Engineer: The target is Stage III sporulation protein AG from Blautia, possibly just one domain of it.

Target sequence: MQSPETEGSGEKQQLERELEELLRQVEGIGEIRVMLTLEEENNSIYASESGGTKVAGVLIAAQGADDLTVVQNIQEAVQALFQVEAHKIKVMKMK

Starting minibinder sequence: NLIKKIEEKEVRKNAKKAFRILKKNAKDEKKFKKLFLKKAVKVAKMNFPHASKYEKIVEEVMAEN

Folding the sequences together gives this model.
């Protein structure tokens, strides 16, 4: 029987859960769900020479996401941490 | 090599910015730092695979900020 975890898929889910756990430590955040979009990147001058996978986008659904300060802090931190452009980061209100 | 040094500088820069932003509103500073170290290192390895000393870099960032 093959491993239940495919490479990349299982690692993506683990990254998502770990980011959720981290962001729950921020005041103003209640329940949170993180979804990552991974992208294969080649021919980078300083990154991904291994033909590796990069985070191309981040979707966050969070309780507290209608607080502008909370949203801005999450976006800036994720942008810095993941090296993802601001327009590739979406923070949505979780009902 | 040169890519390694560049990527290590990027790891430090990115961790510093993210840590400073998130720490300001951290509920439990000790728990936050533990989780931040784990997550920042994992993401840095993914984004900057040619760097090294990820844990040391992030730990230094957290100690300095």

Analyst: Every structure and binding outcome here is a computed prediction, not a measurement.

Engineer: Binder N14, in helix 1, rests against target A80 and hydrogen-bonds to target Q83. What does N14Y do?

Analyst: The mutant is a poorer predicted binder, so the starting design remains the template. Its placement on the target is uncertain, but tyrosine may be too large to reproduce the small amide's hydrogen bond.

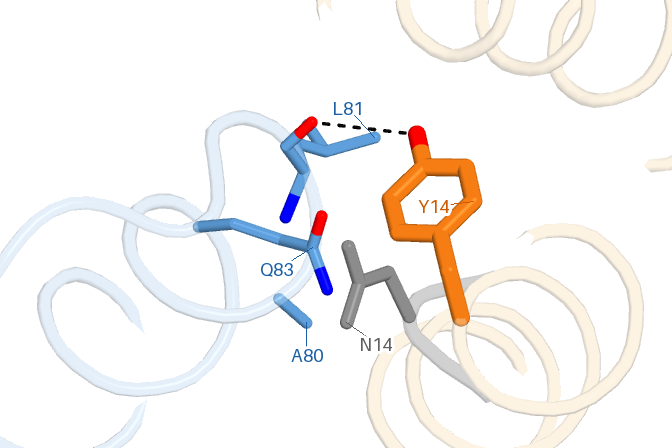
Binder mutation N14Y near target A80, L81 and Q83, with the old side chain gray, the new one orange and target residues blue. In every panel, a dashed line is a polar contact in that particular model; the text counts only contacts that most of the models share.

Engineer: In binder helix 2, K31 touches target Q25, and K38 forms a salt bridge with target E18. What about K31N with K38Y?

Analyst: Predicted affinity is lower, and the template stays. N31 hydrogen-bonds to target Q25, while Y38 touches and hydrogen-bonds to target E18. Neutral partners may not make up for the lost charge pair, though the two mutations can't be judged separately.

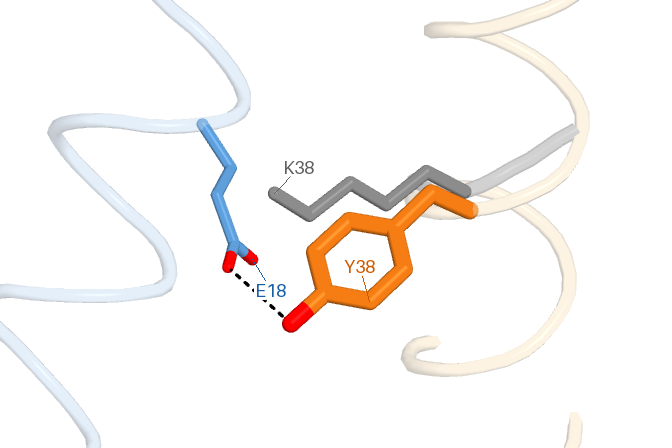
Binder mutation K38Y beside target E18.

Engineer: Binder K17 shares target A80 with N14, the hydrogen-bond partner of target Q83. How does N14D with K17V fare?

Analyst: Predicted binding is weaker, and both are dropped. There is no reliable bound arrangement to inspect. Aspartate cannot donate a hydrogen bond as asparagine does, and valine is shorter than lysine and less suited to a helix, so either could contribute.

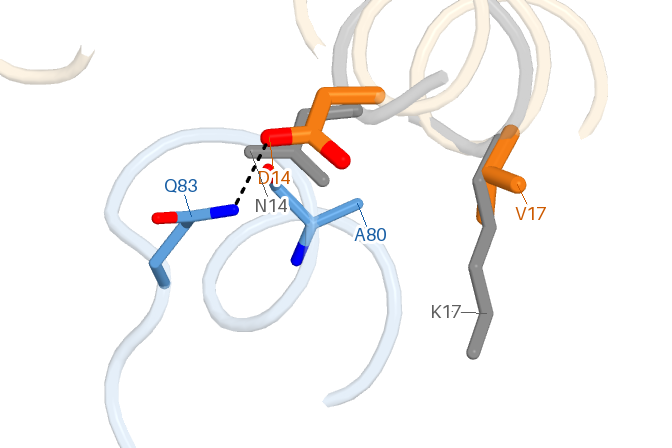
Binder mutations N14D and K17V with target A80 and Q83.

Engineer: Binder I3, early in helix 1, has no consistent contact with the target. What happens with I3Y?

Analyst: Predicted affinity is essentially unchanged, so the template keeps isoleucine. The tyrosine finds no lasting partner either.

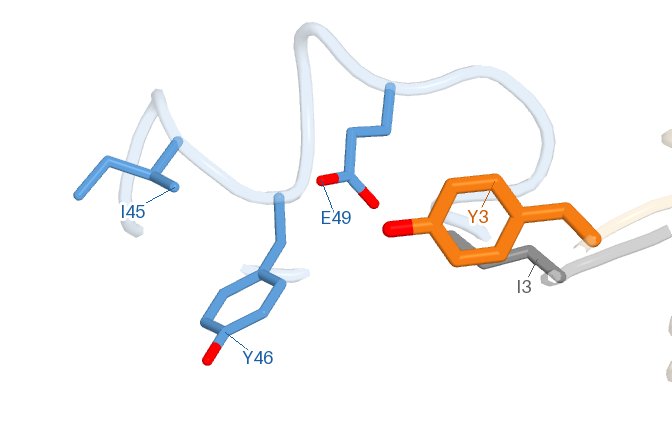
Binder mutation I3Y, shown with target I45, Y46 and E49.

Engineer: Binder V43, in helix 2, lies against target F82. And V43R?

Analyst: This is a poorer predicted binder and is set aside. The model cannot place it with confidence, but a long, charged side chain plausibly fits badly against the nonpolar surface around that phenylalanine.

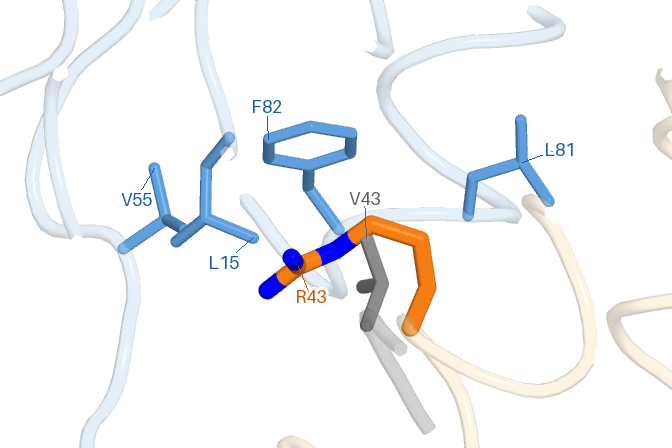
Binder mutation V43R among target L15, V55, L81 and F82.

Engineer: What about I3L, at the binder position that has no regular target partner?

Analyst: Predicted binding is about as strong as before, and the template stands. Leucine also makes no persistent contact, suggesting that this position lies outside the working interface.

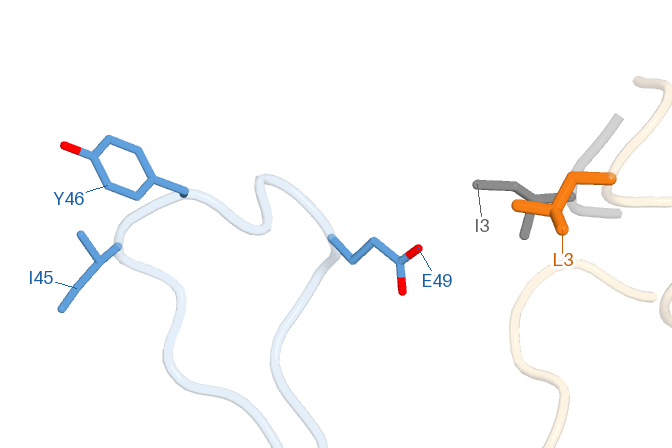
Binder mutation I3L, shown with target I45, Y46 and E49.

Engineer: Next is V43A with E64Q. Binder V43 touches target F82, while E64, in helix 3, has no stable target contact.

Analyst: Predicted affinity increases, and this mutant becomes the template. A43 still meets target F82, and Q64 stays out of contact. Binder F36 now reaches target L81, and binder N47 shifts its hydrogen bond from the backbone of target F82 to that of L81. A smaller residue at 43 may let helix 2 settle more closely, which would fit the arginine result, but a contribution from E64Q can't be excluded.

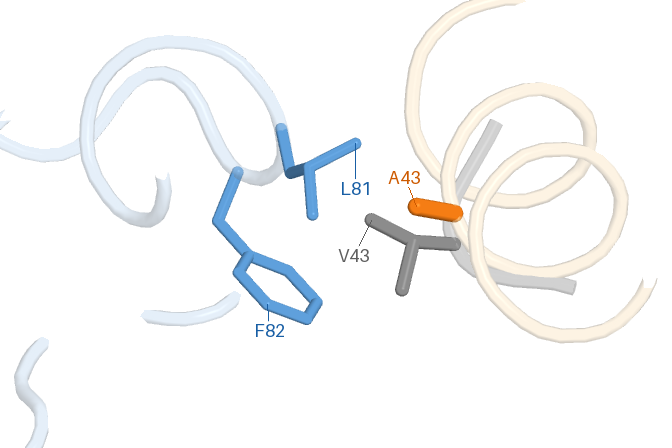
Binder mutation V43A next to target L81 and F82.

Engineer: Binder F36 now contacts target L22 and L81, and N14 still meets target A80 and Q83. What comes of N14L with F36L?

Analyst: Predicted affinity is much lower, so neither is kept. The bound position is too uncertain to read contacts from. Leucine cannot hydrogen-bond through its side chain at 14 and offers less nonpolar surface at 36. Every replacement of N14 so far has come with weaker predicted binding, though only tyrosine was tried alone.

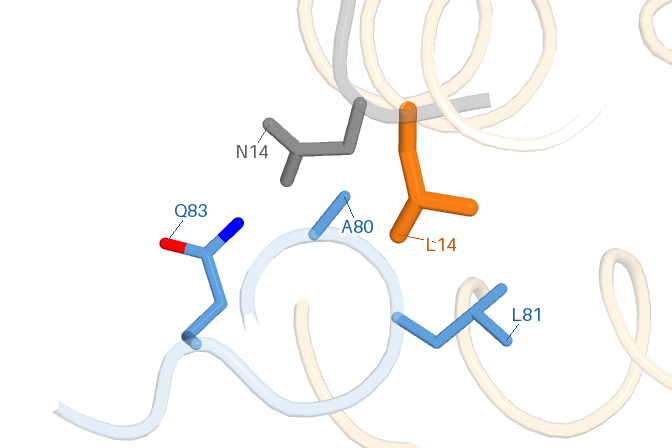
Binder mutation N14L near target A80, L81 and Q83.

Engineer: Binder I21, in helix 1, sits against target N73, E76 and A77. F32, in helix 2, touches target L22 and Q25. How about I21A with F32M?

Analyst: The mutant is a better predicted binder and takes over as the template. Both new residues keep the old partners. In addition, binder L22 reaches target L22, and binder N25 hydrogen-bonds to target N73. Less bulk and a more flexible side chain may allow a closer fit, but neither mutation can be credited alone.

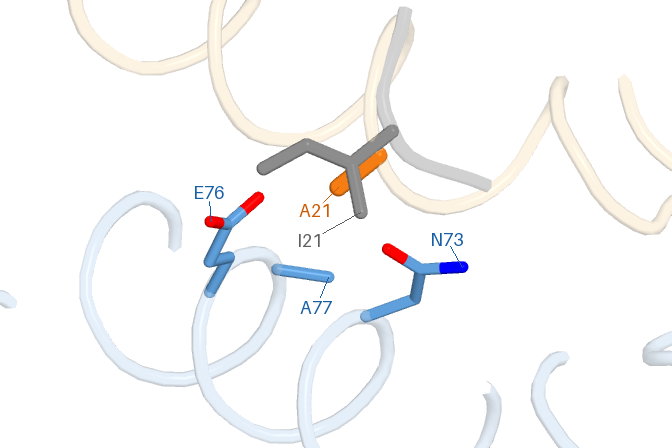
Binder mutation I21A facing target N73, E76 and A77.

Engineer: Binder L22 touches target L22 and A77. Binder K27, in a loop, hydrogen-bonds to the backbone of target R24, Q25 and I29 and lies along Q25, V26 and E27. What do L22F and K27R do together?

Analyst: Predicted binding weakens, and the template is retained. F22 adds contacts with target L23 and V26. R27 keeps the hydrogen bonds but no longer lies against target V26 and E27. Elsewhere, binder A18 shifts from target A77 to A80, M32 loses target L22, and F36 loses target L81. The larger side chains may gain local contact at the expense of their neighbors' fit.

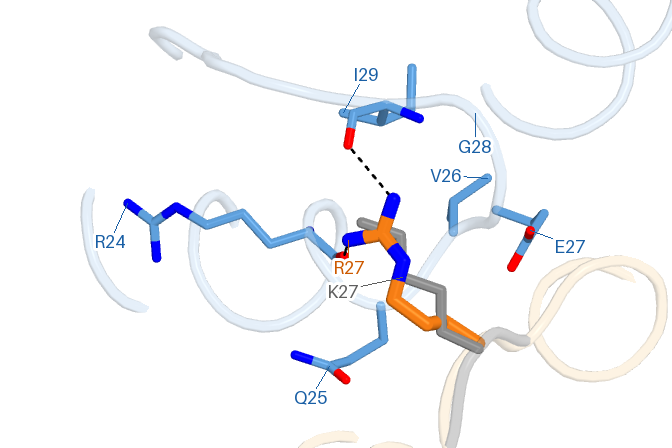
Binder mutation K27R beside target R24, Q25, V26, E27, G28 and I29.

Engineer: Binder A21 faces target N73, E76 and A77. What does A21K give?

Analyst: Predicted affinity holds about level, and alanine stays. Lysine keeps those contacts and adds a salt bridge to target E76. An exposed charge pair may gain little over contact with water. The result also suggests that position 21 need not be small.

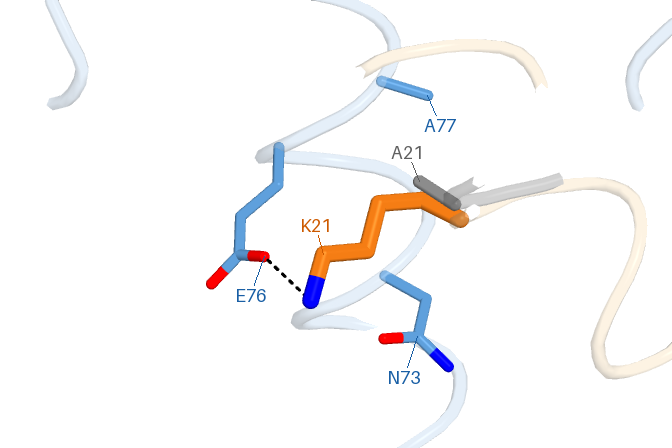
Binder mutation A21K with target N73, E76 and A77.

Engineer: Binder A26, in the loop, only grazes target Q25. And A26N?

Analyst: There is no clear change in predicted binding, so it isn't adopted. Asparagine merely brushes target Q25, V26 and E27. Binder K38 gains a salt bridge to target E18, while binder N25, M32 and A43 lose their links to target N73, L22 and F82, respectively. The contacts don't show why these shifts even out.

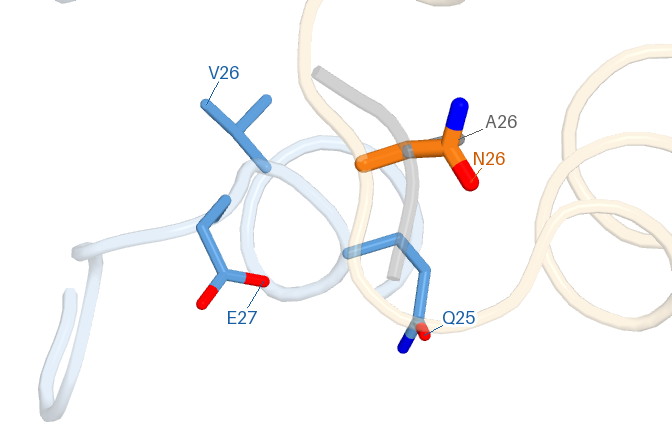
Binder mutation A26N near target Q25, V26 and E27.

Engineer: Binder A40, in helix 2, just skims target L81, and F48, in the following loop, rests on target Q83. What about A40M with F48V?

Analyst: Predicted affinity decreases sharply, and both are discarded. M40 makes fuller contact with target L81, while V48 leaves Q83 and only grazes target T53. Binder M32 gains target V26, but K27 loses its hydrogen bond to target I29, and K39 loses target L15 and F82. Methionine may wedge the helix out of place, though losing the ring at 48 could also matter.

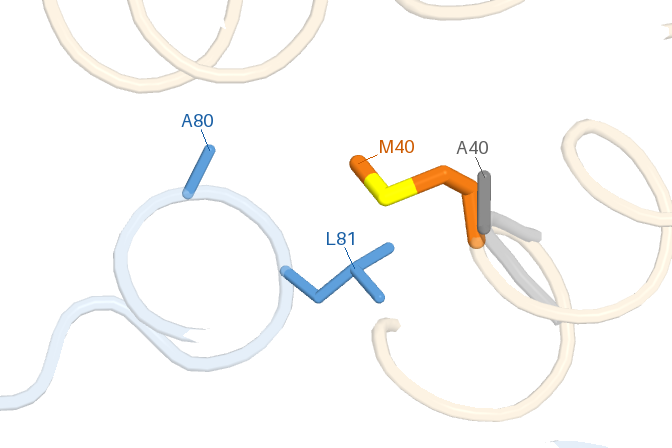
Binder mutation A40M beside target A80 and L81.

Engineer: Binder A21 meets target N73, E76 and A77, and M32 meets target L22 and Q25. How does A21T with M32W turn out?

Analyst: It is a much poorer predicted binder, leaving the template as it is. No trustworthy complex emerges, so any explanation is tentative. Tryptophan may crowd position 32, or threonine, branched near the backbone like the original isoleucine, may suit position 21 badly.

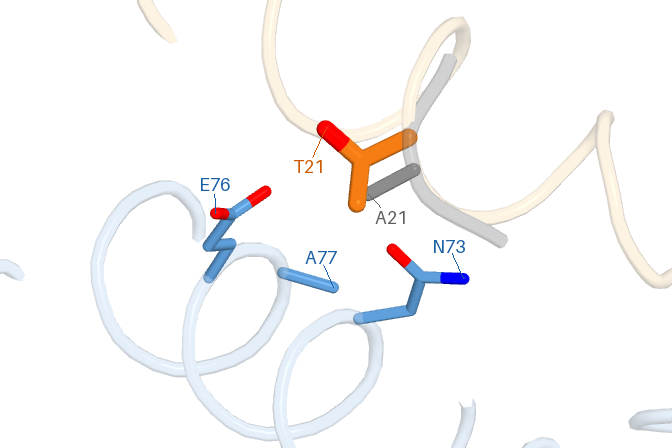
Binder mutation A21T facing target N73, E76 and A77.

Engineer: Binder K39, in helix 2, hydrogen-bonds to the backbone of target L15 and touches target E18, L19, L22 and F82. What does K39L do?

Analyst: Predicted binding is far stronger, and this is the new template. Leucine keeps target E18, L19 and F82, giving up the hydrogen bond and the L22 contact, while binder K38 gains contact with target E18. The site is largely hydrophobic, so lysine probably pays a price for burying its charge that the hydrogen bond doesn't repay. Leucine avoids that cost.

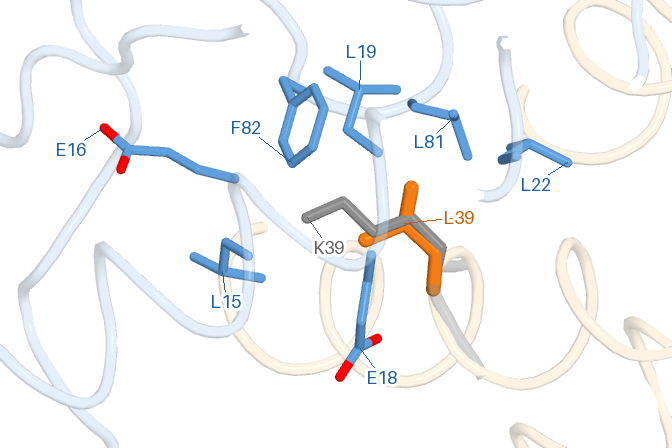
Binder mutation K39L among target L15, E16, E18, L19, L22, L81 and F82.

Engineer: Binder F48 lies against target Q83. What happens with F48T?

Analyst: Predicted affinity is much the same, and phenylalanine is kept. Threonine has no lasting target contact, while binder N14 settles against target Q83. The ring seems dispensable, which points toward A40M in the earlier pair, although that involved valine and a different template.

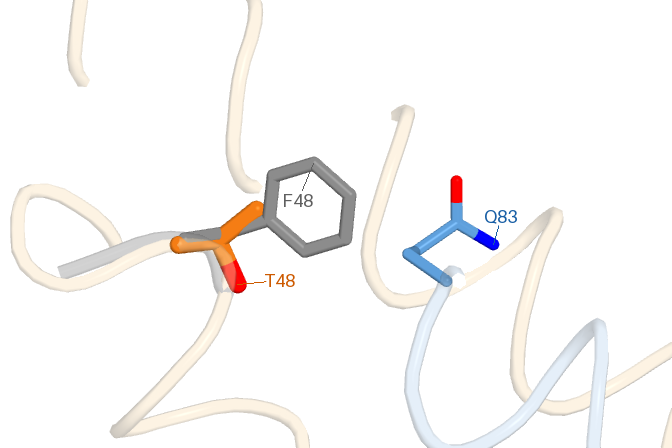
Binder mutation F48T near target Q83.

Engineer: Binder A26 lightly brushes target Q25 and E27, and L39 contacts target E18, L19 and F82. What about A26T with L39K?

Analyst: Predicted affinity is far lower, so the template stays. T26 hydrogen-bonds to the backbone of target Q25, and K39 recovers its former contacts. Binder K24 and K38 gain salt bridges to target E76 and E18, while binder N25 loses its bond to target N73 and K42 loses close contact with target E18. Given the result for K39L alone, the returning charge is the likely cause, despite all the added polar interactions.

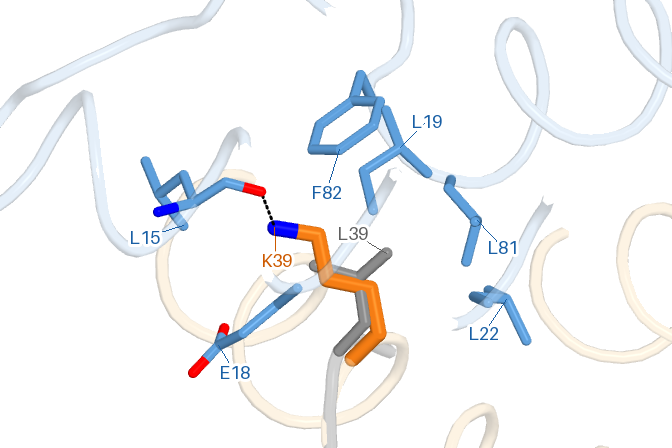
Binder mutation L39K among target L15, E18, L19, L22, L81 and F82.

Engineer: Which design comes out best overall?

Analyst: The template carrying I21A, F32M, K39L, V43A and E64Q. It is a far better predicted binder than the starting design, and its interface is modelled with confidence.

Final sequence: NLIKKIEEKEVRKNAKKAFRALKKNAKDEKKMKKLFLKLAVKAAKMNFPHASKYEKIVEEVMAQN

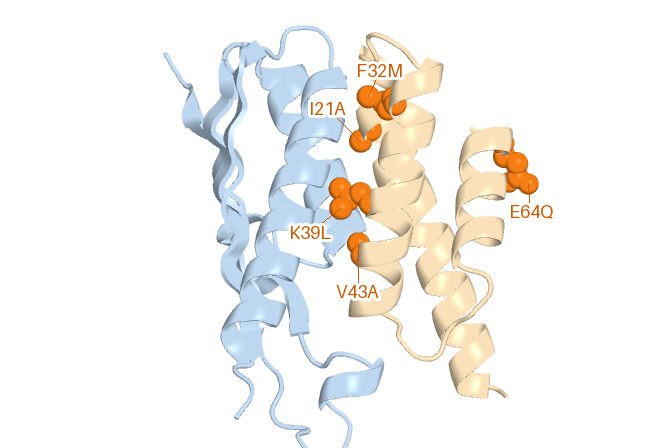
The whole final complex, with the target pale blue, the binder pale orange and side chains that differ from the start as orange spheres.

Engineer: So what does this target want from a binder?

Analyst: The predictions favor nonpolar side chains of fitting size against target L19, L22, A77, L81 and F82. The clearest case is leucine rather than lysine at binder 39. Binder A18, L22, L35 and F36 fill out that surface. Alanine at 21 and 43 and methionine at 32 are also favored, though each arrived with another mutation.

Around this core, the favored design keeps polar partners: binder N14 for target Q83, N25 for target N73, K27 and N47 for the target backbone, and K42 for target E18, with K38 alongside. Of these, N14 has the most support from the mutants. Binder positions 3, 26 and 48 tolerate the single mutations tried.

The predictions argue against charge at binder 39 or 43 and, less certainly, against extra bulk at 22, 32 or 40. They give little reward for added hydrogen bonds or salt bridges alone, and favor matching the hydrophobic surface without crowding it.